# A Helical Minibinder Against Omp10

An arginine stands between a valine and a second arginine on a loop of Omp10, an outer membrane lipoprotein from the Rhizobium/Agrobacterium group. That loop, its neighbours and the adjoining strands form the site for an 84-residue helical minibinder. Every structure here is a model, and every gain, loss or lack of change in binding is a computed estimate rather than a measurement.

Target sequence: MKIKGSLALVAAAMMLSACVSSPEPRPMPPAQPQGVEGAWVDPNGIVSTFQGGTFNTRSTDNNALLASGTYINTSPTLVEINMTSIVRRTQSRVNCALVTPTQLNCTSDTGSQFSLTRRG

Starting design: GAAERALRRFENSKALFLLDDYLGLANVYERLKRGELDEAALSDDERTHLETVRESSEEEVQRWVAFAKKMEAKRQALERAAAQ

This is the structural model for those sequences.
């Protein structure tokens, strides 16, 4: 009787061990929708990337950092953003709504409005 | 028409929302380079821009100035096209 089933089990365990230095798929529930997580573009070549409660905005032409800050979801479709323009260094409060899964409409605390489209 | 729709898309963009800050920095930087900046007469916003220029590498400042100039040129081109 070949007991290579035990060896195959050991090899499978060794394969898991051999991948200890590599990314492993982790059994997580699908990331809960943060509403805004991911990359968002405007038509003028800037990209806002939201992840883990922080964001930044960069020019795609030369990767200049234009704004950064933090955000929280106040509902599945509403986001409150505390944004700092890099060159002015003052904070602005911006409230955004996910009006579709791919469109974000934003209003600043001074009444300025802008829209972003999810990249991809 | 199409030119008017393109202008409205630009007007509703995050690039325009940020543009005035970067135009302000570009103005201060260029006056500083020309030796034409009167530091005693700066507004609070201009003083902040000057501090940012002095605290940043020339490369970073040039990237911000390039953003400001490109976006302002785009705005002016769209306004001209929509006015026809």
């Amino acid at each position: 009787m070949k007991i290579k089933g035990s060896l195959a089990l050991v090899a499978a365990a060794m394969m898991l061990s051999a991948c200890v230095s590599s990314p492993e798929p982790r059994p997580m529930p699908p990331a809960q929708p943060q509403g805004v997580e991911g990359a968002w573009v405007d038509p003028n070549g800037i990209v806002s990337t939201f992840q883990g409660g922080t964001f930044n905005t960069r020019s795609t032409d030369n990767n200049a950092l234009l704004a950064s800050g933090t955000y929280i979801n106040t509902s599945p479709t509403l986001v409150e953003i505390n944004m700092t323009s890099i060159v002015r260094r003052t904070q602005s409060r911006v409230n955004c709504a996910l009006v579709t899964p791919t469109q974000l409409n934003c209003t600043s605390d001074t009444g300025s409005q802008f829209s972003l489209t999810r990249r991809g | 028409g199409a030119a008017e729709r393109a202008l409205r898309r630009f007007e509703n963009s995050k690039a325009l929302f940020l543009l005035d800050d970067y135009l302000g920095l570009a103005n201060v930087y260029e006056r500083l380079k020309r030796g034409e900046l009167d530091e005693a007469a700066l507004s609070d916003d201009e003083r902040t821009h000057l501090e940012t220029v002095r605290e940043s590498s020339e490369e970073e400042v040039q990237r911000w100035v390039a953003f400001a100039k490109k976006m302002e040129a785009k705005r002016q081109a769209l306004e001209r096209a929509a006015a026809q």

Each round makes one mutation in the template, meaning the best design so far. Mutations and numbered helices always belong to the binder.

## The arginine loop and the binder's periphery

Round 1 makes Asp21→Lys in helix 2, where the aspartate hydrogen-bonds to target Ser85 and forms a salt bridge with target Arg88. The mutation is predicted to impair binding severely. The variant cannot be placed reliably on the target, so its contacts are unknown. A long, positive side chain is plausibly repelled by the arginine it would face.

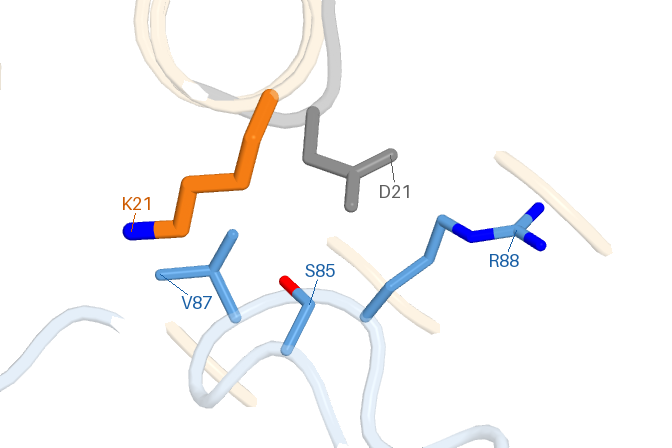
Asp21→Lys is overlaid on the template's pose near target Ser85, Val87 and Arg88, with the old side chain gray, the new one orange and target residues blue. Only one of the repeated predictions is pictured each time, with dashes for its possible hydrogen bonds; the text follows the consensus of the predictions, so the two can differ.

In round 2, Lys33→Arg replaces a helix 2 residue that has no lasting contact with the target. Predicted binding is essentially unchanged. The arginine also stays clear of Omp10, which probably explains the indifference.

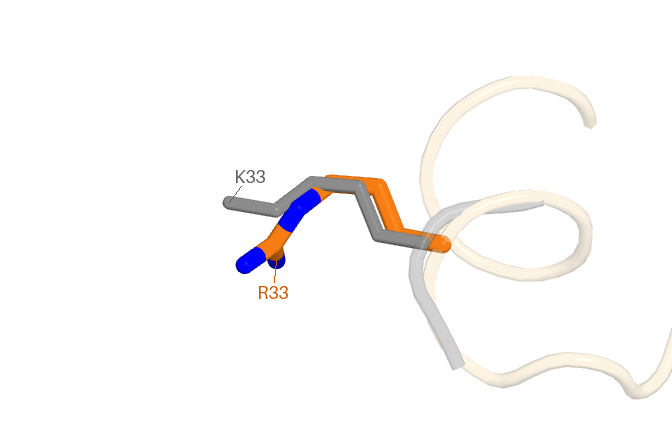
Lys33→Arg is shown with no target residue near enough to draw.

Round 3, Glu55→Asp, shortens a helix 3 side chain that forms a salt bridge with target Arg89. No appreciable effect on binding is predicted. The aspartate makes the same bridge, so either length can reach the flexible arginine.

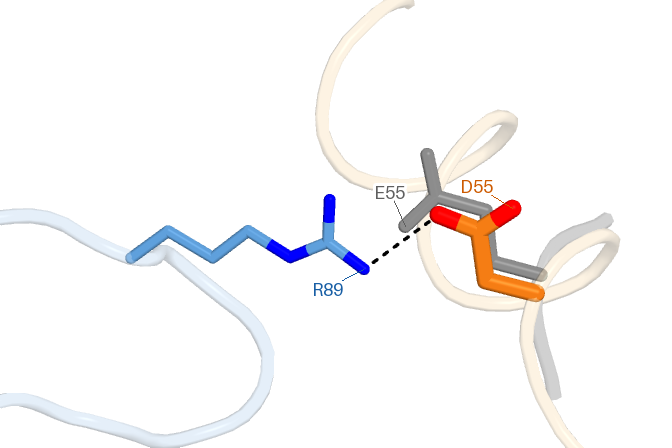
Glu55→Asp is shown beside target Arg89.

## Helix 4 and the loops around the site

Lys74→Gln, in round 4, alters a helix 4 residue that lies against target Asn44 and hydrogen-bonds to it. The change is predicted to be neutral. Glutamine keeps the hydrogen bond, while both this position and binder Met71 stop packing against Asn44, suggesting that this packing adds little.

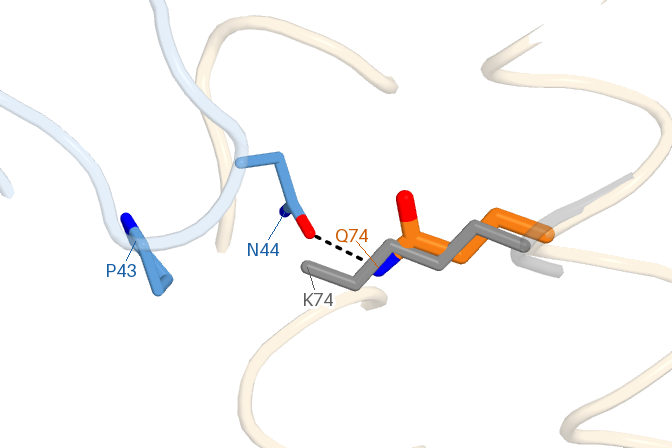
Lys74→Gln is shown with target Pro43 and Asn44.

Round 5 introduces Arg63→Ala. This helix 4 arginine rests on target Asn62 and Ala64, and its backbone hydrogen-bonds to Asn62. Binding is expected to stay about the same. Alanine gives up the packing but retains the backbone bond, so the long side chain appears dispensable.

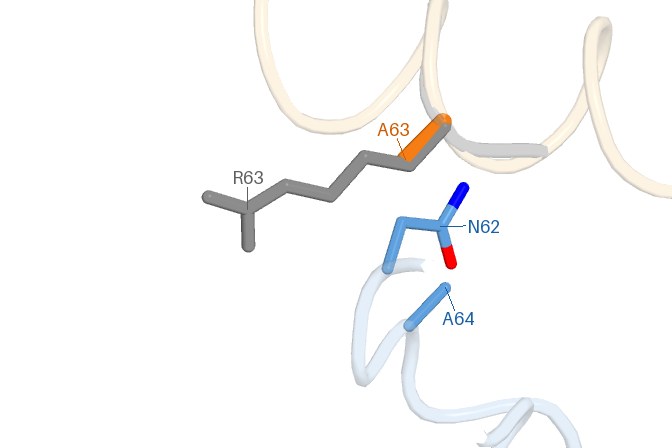
Arg63→Ala is shown with target Asn62 and Ala64.

In round 6, Phe67→Leu replaces a helix 4 ring that sits against target Ile46 and Leu66. This is predicted to impair binding. Leucine keeps Leu66 but exchanges Ile46 for target Ser59, and the binder shifts. Binder Asn12 loses its backbone pairing with target Ser115, and binder Lys14 its backbone bond to target Asp42. A smaller aliphatic side chain probably cannot span the two hydrophobic residues as the ring does.

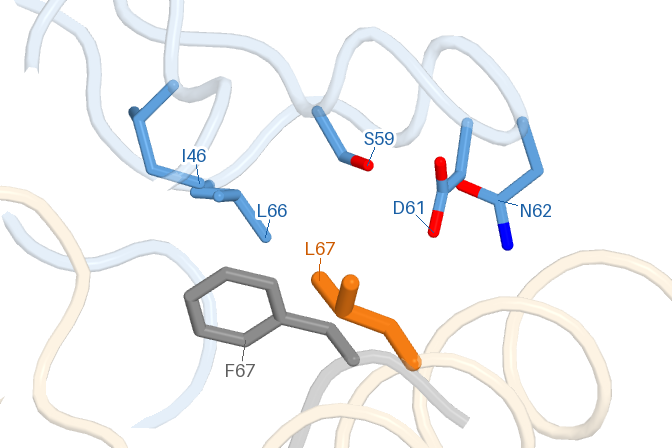
Phe67→Leu is shown among target Ile46, Ser59, Asp61, Asn62 and Leu66.

Round 7, Asp21→Gly, removes the side chain that engages target Ser85 and Arg88. The prediction is for little change in binding. Glycine only grazes target Val87 and Arg88, and binder Thr48 and Thr52 lose some packing on that loop. The salt bridge therefore seems optional, and the penalty in round 1 more likely comes from the charge or bulk of lysine than from losing aspartate.

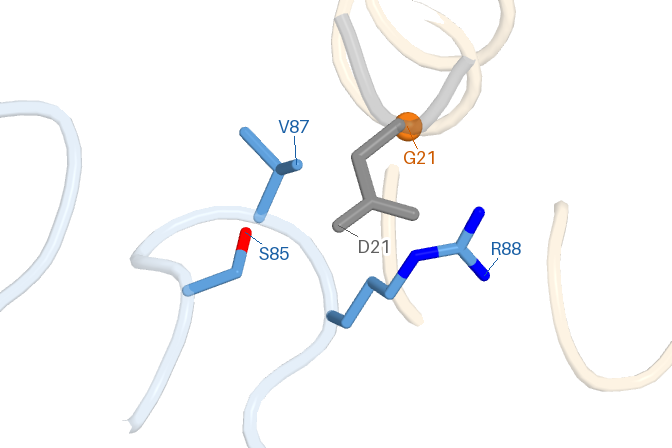
Arg88, Val87 and Ser85 of the target are shown around Asp21→Gly.

Arg63→Asn, in round 8, revisits the arginine lying on target Asn62 and Ala64. Modelled binding is much as before. Asparagine keeps the backbone bond and packs against Asn62 alone. All three residues seen here make that bond, consistent with the main chain supplying the useful contact.

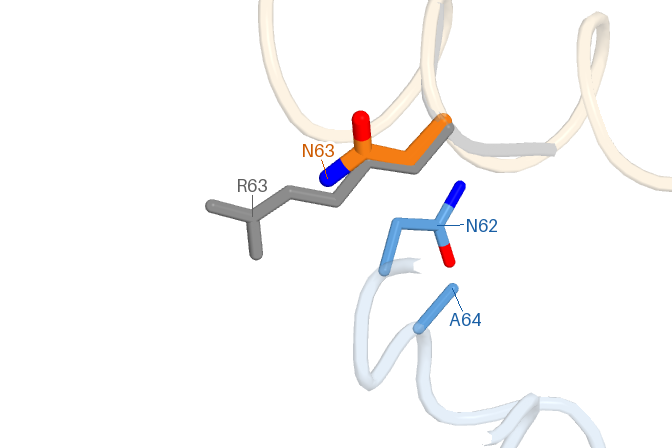
Arg63→Asn is shown with target Asn62 and Ala64.

## Helices 2 and 3 around target Val87, Arg88 and Arg89

Round 9 makes His49→Ile in helix 3, where histidine leans on target Val87 and hydrogen-bonds to its backbone. It is predicted neither to improve nor to impair binding. Isoleucine keeps only the packing, which seems to suffice. The backbone bonds from binder Asn12 to target Ser115 and binder Lys14 to target Asp42 also disappear, so their loss alone is unlikely to explain round 6.

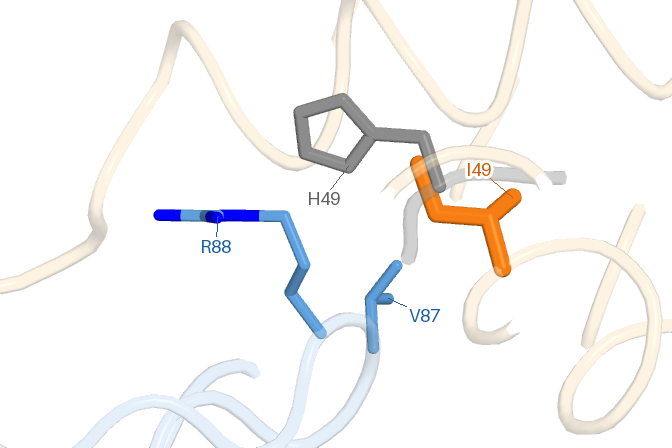
His49→Ile is shown with target Val87 and Arg88.

In round 10, Asp45→Trp replaces a helix 3 residue that forms another salt bridge with target Arg88. Predicted binding holds roughly level. Tryptophan merely brushes the arginine, and binder Thr48 no longer packs against it. The ring apparently finds little surface to cover, and this bridge also looks expendable.

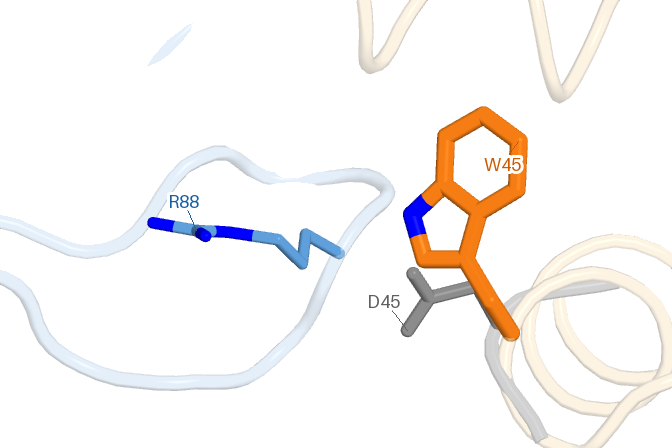
Asp45→Trp is shown beside target Arg88.

Round 11 brings Leu25→Phe to helix 2, where leucine touches target Val87. The mutation is predicted to improve binding, and the variant becomes the template. Phenylalanine has the same single partner, so no new pairing explains the gain. Its broader face may cover the valine more fully or fit better among the surrounding binder side chains.

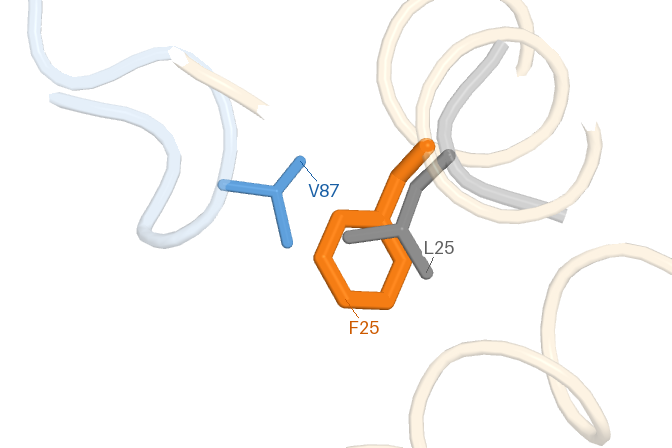
Leu25→Phe is shown beside target Val87.

Thr48→Val, in round 12, alters a helix 3 residue that now lies against target Arg88 and Arg89. No real difference in binding is predicted. Valine has nearly the same shape and touches both arginines, suggesting that the threonine hydroxyl is not needed.

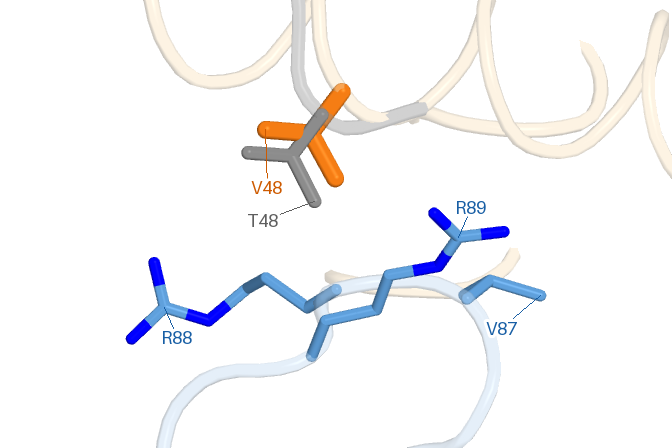
Thr48→Val is shown with target Val87, Arg88 and Arg89.

Round 13, Glu55→Arg, reverses the charge of the residue paired with target Arg89. Binding is predicted to remain about the same. Two positive groups now lie close together, and binder Thr52 loses its hydrogen bond to Arg89. The contacts do not explain this tolerance, though solvent may screen the charges more effectively here than at binder position 21.

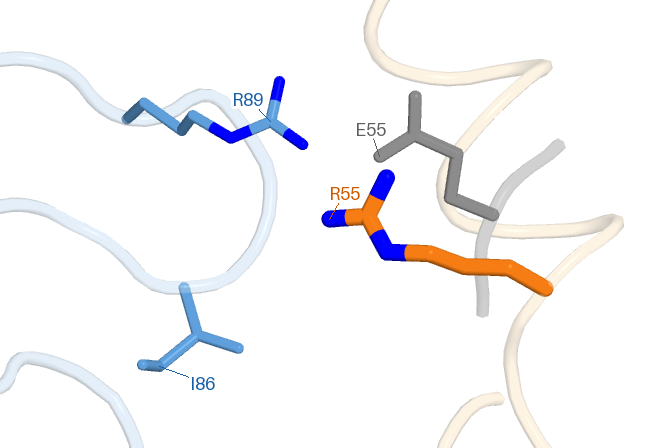
Glu55→Arg is shown with target Ile86 and Arg89.

## The strand surface from target Ile46 to Leu116

In round 14, Phe67→Ile again replaces the ring resting on target Ile46 and Leu66. The change is predicted to impair binding. Isoleucine loses both partners and meets target Ser59 and Asn62 instead, while the binder shifts and loses the same backbone bonds as in round 6. Since leucine and isoleucine are both hydrophobic, the ring's size and flat shape are probably what matter.

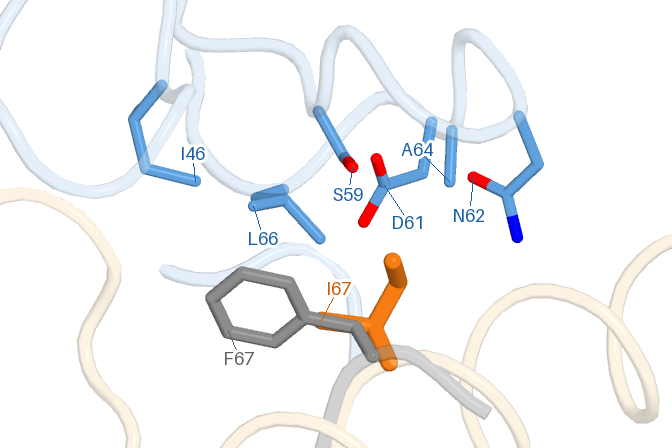
Phe67→Ile is shown among target Ile46, Ser59, Asn62 and Leu66.

Round 15 makes Lys14→Leu near the start of helix 2. The lysine packs against target Asp42, Ile46, Thr57, Phe114 and Leu116 and hydrogen-bonds to target Ser48 and Thr57, while its backbone bonds to Asp42. The mutation is predicted to improve binding and joins Phe25 in the template. Leucine keeps the backbone bond and the packing on Thr57, Phe114 and Leu116, and binder Phe17 gains contact with target Ser92. Burying a charge in this largely nonpolar patch probably costs more than the lysine's hydrogen bonds repay.

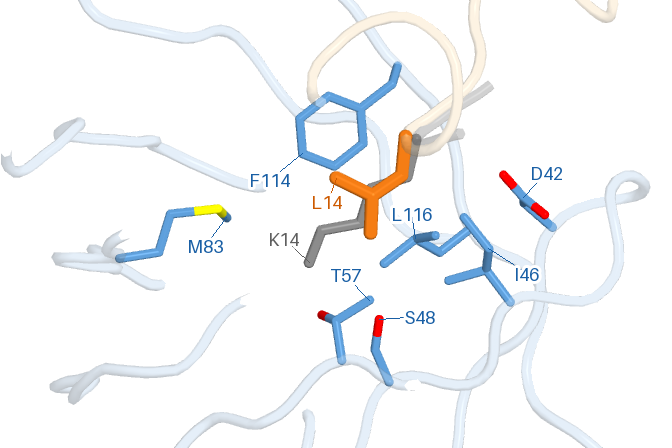
Lys14→Leu is shown among target Asp42, Ile46, Ser48, Thr57, Phe114 and Leu116.

Leu14→Pro, in round 16, replaces that leucine, with its packing on target Thr57, Phe114 and Leu116 and its backbone bond to target Asp42. Proline is predicted to impair binding. It touches Asp42, Phe114 and Leu116 but misses Thr57, and neither it nor binder Ala15 makes the backbone bond to Asp42, although binder Ser13 gains a hydrogen bond there. Proline has no amide hydrogen to donate and fills less of the patch, and both probably contribute.

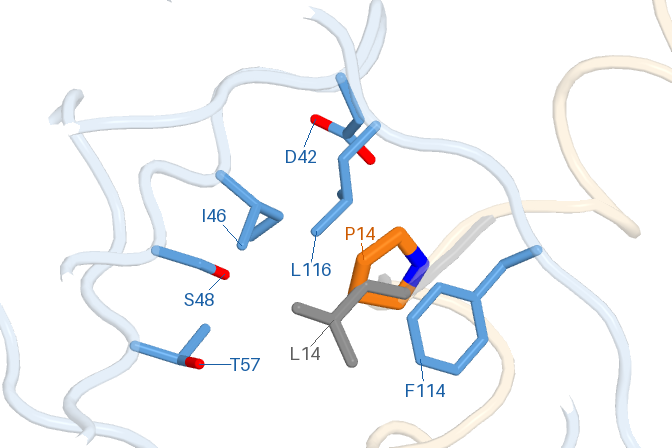
Leu14→Pro is shown among target Asp42, Thr57, Phe114 and Leu116.

Round 17 repeats Thr48→Val on the current template, where the threonine still rests on target Arg88 and Arg89. The predicted effect on binding is negligible. Valine preserves both contacts, again suggesting that the hydroxyl contributes little.

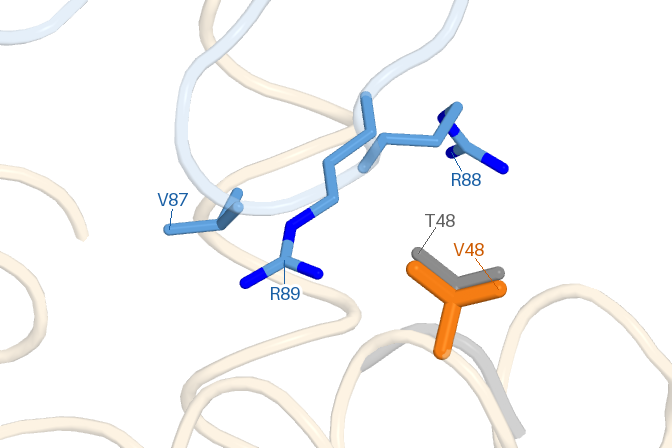
Thr48→Val is shown with target Val87, Arg88 and Arg89.

In round 18, Leu14→Met lengthens the side chain lying on target Thr57, Phe114 and Leu116. Binding is expected to be comparable. Methionine keeps these contacts and the backbone bond to target Asp42, and also reaches target Phe55 and Met83, while binder Phe17 loses target Ser92. The extra reach brings no evident gain, perhaps because leucine already fills the patch adequately.

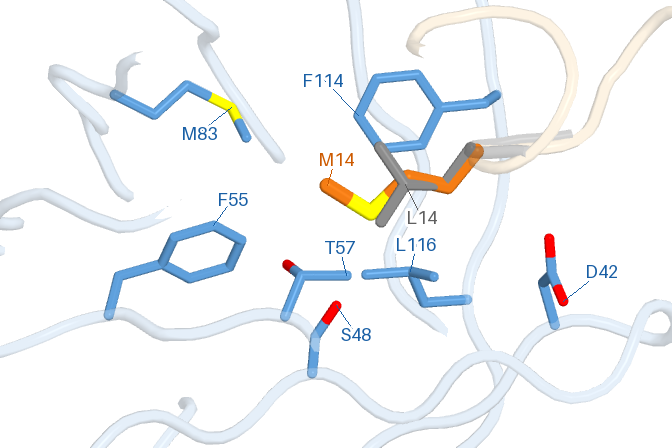
Leu14→Met is shown among target Asp42, Phe55, Thr57, Met83, Phe114 and Leu116.

## The interface as a whole

The best design carries Leu25→Phe and Lys14→Leu. Together they are predicted to improve binding greatly over the starting design, and the interface is modelled with confidence.

Final design: GAAERALRRFENSLALFLLDDYLGFANVYERLKRGELDEAALSDDERTHLETVRESSEEEVQRWVAFAKKMEAKRQALERAAAQ

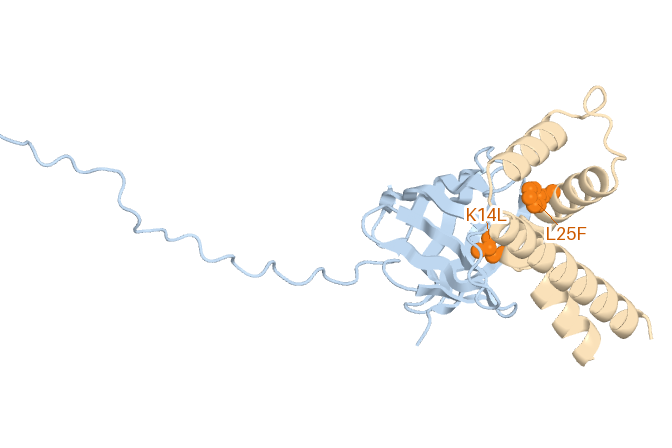
The final complex is shown with the target pale blue, the binder pale orange and the side chains that differ from the start as orange spheres.

The predictions favor a binder that covers three hydrophobic patches on Omp10. Binder position 14 suits leucine or methionine against target Phe114 and Leu116, with a backbone amide free to bond to target Asp42. Position 25 does better with phenylalanine than leucine on target Val87, and position 67 favors phenylalanine across target Ile46 and Leu66. Binder Phe17, Leu18, Tyr22 and Trp64 also pack against the site, but are never varied.

The surrounding polar positions are more forgiving, with binder residues 45, 48, 49, 55, 63 and 74 each tolerating substitution. The changes to avoid, according to the models, are lysine at position 21 facing target Arg88, lysine or proline at position 14, and smaller aliphatic side chains at position 67.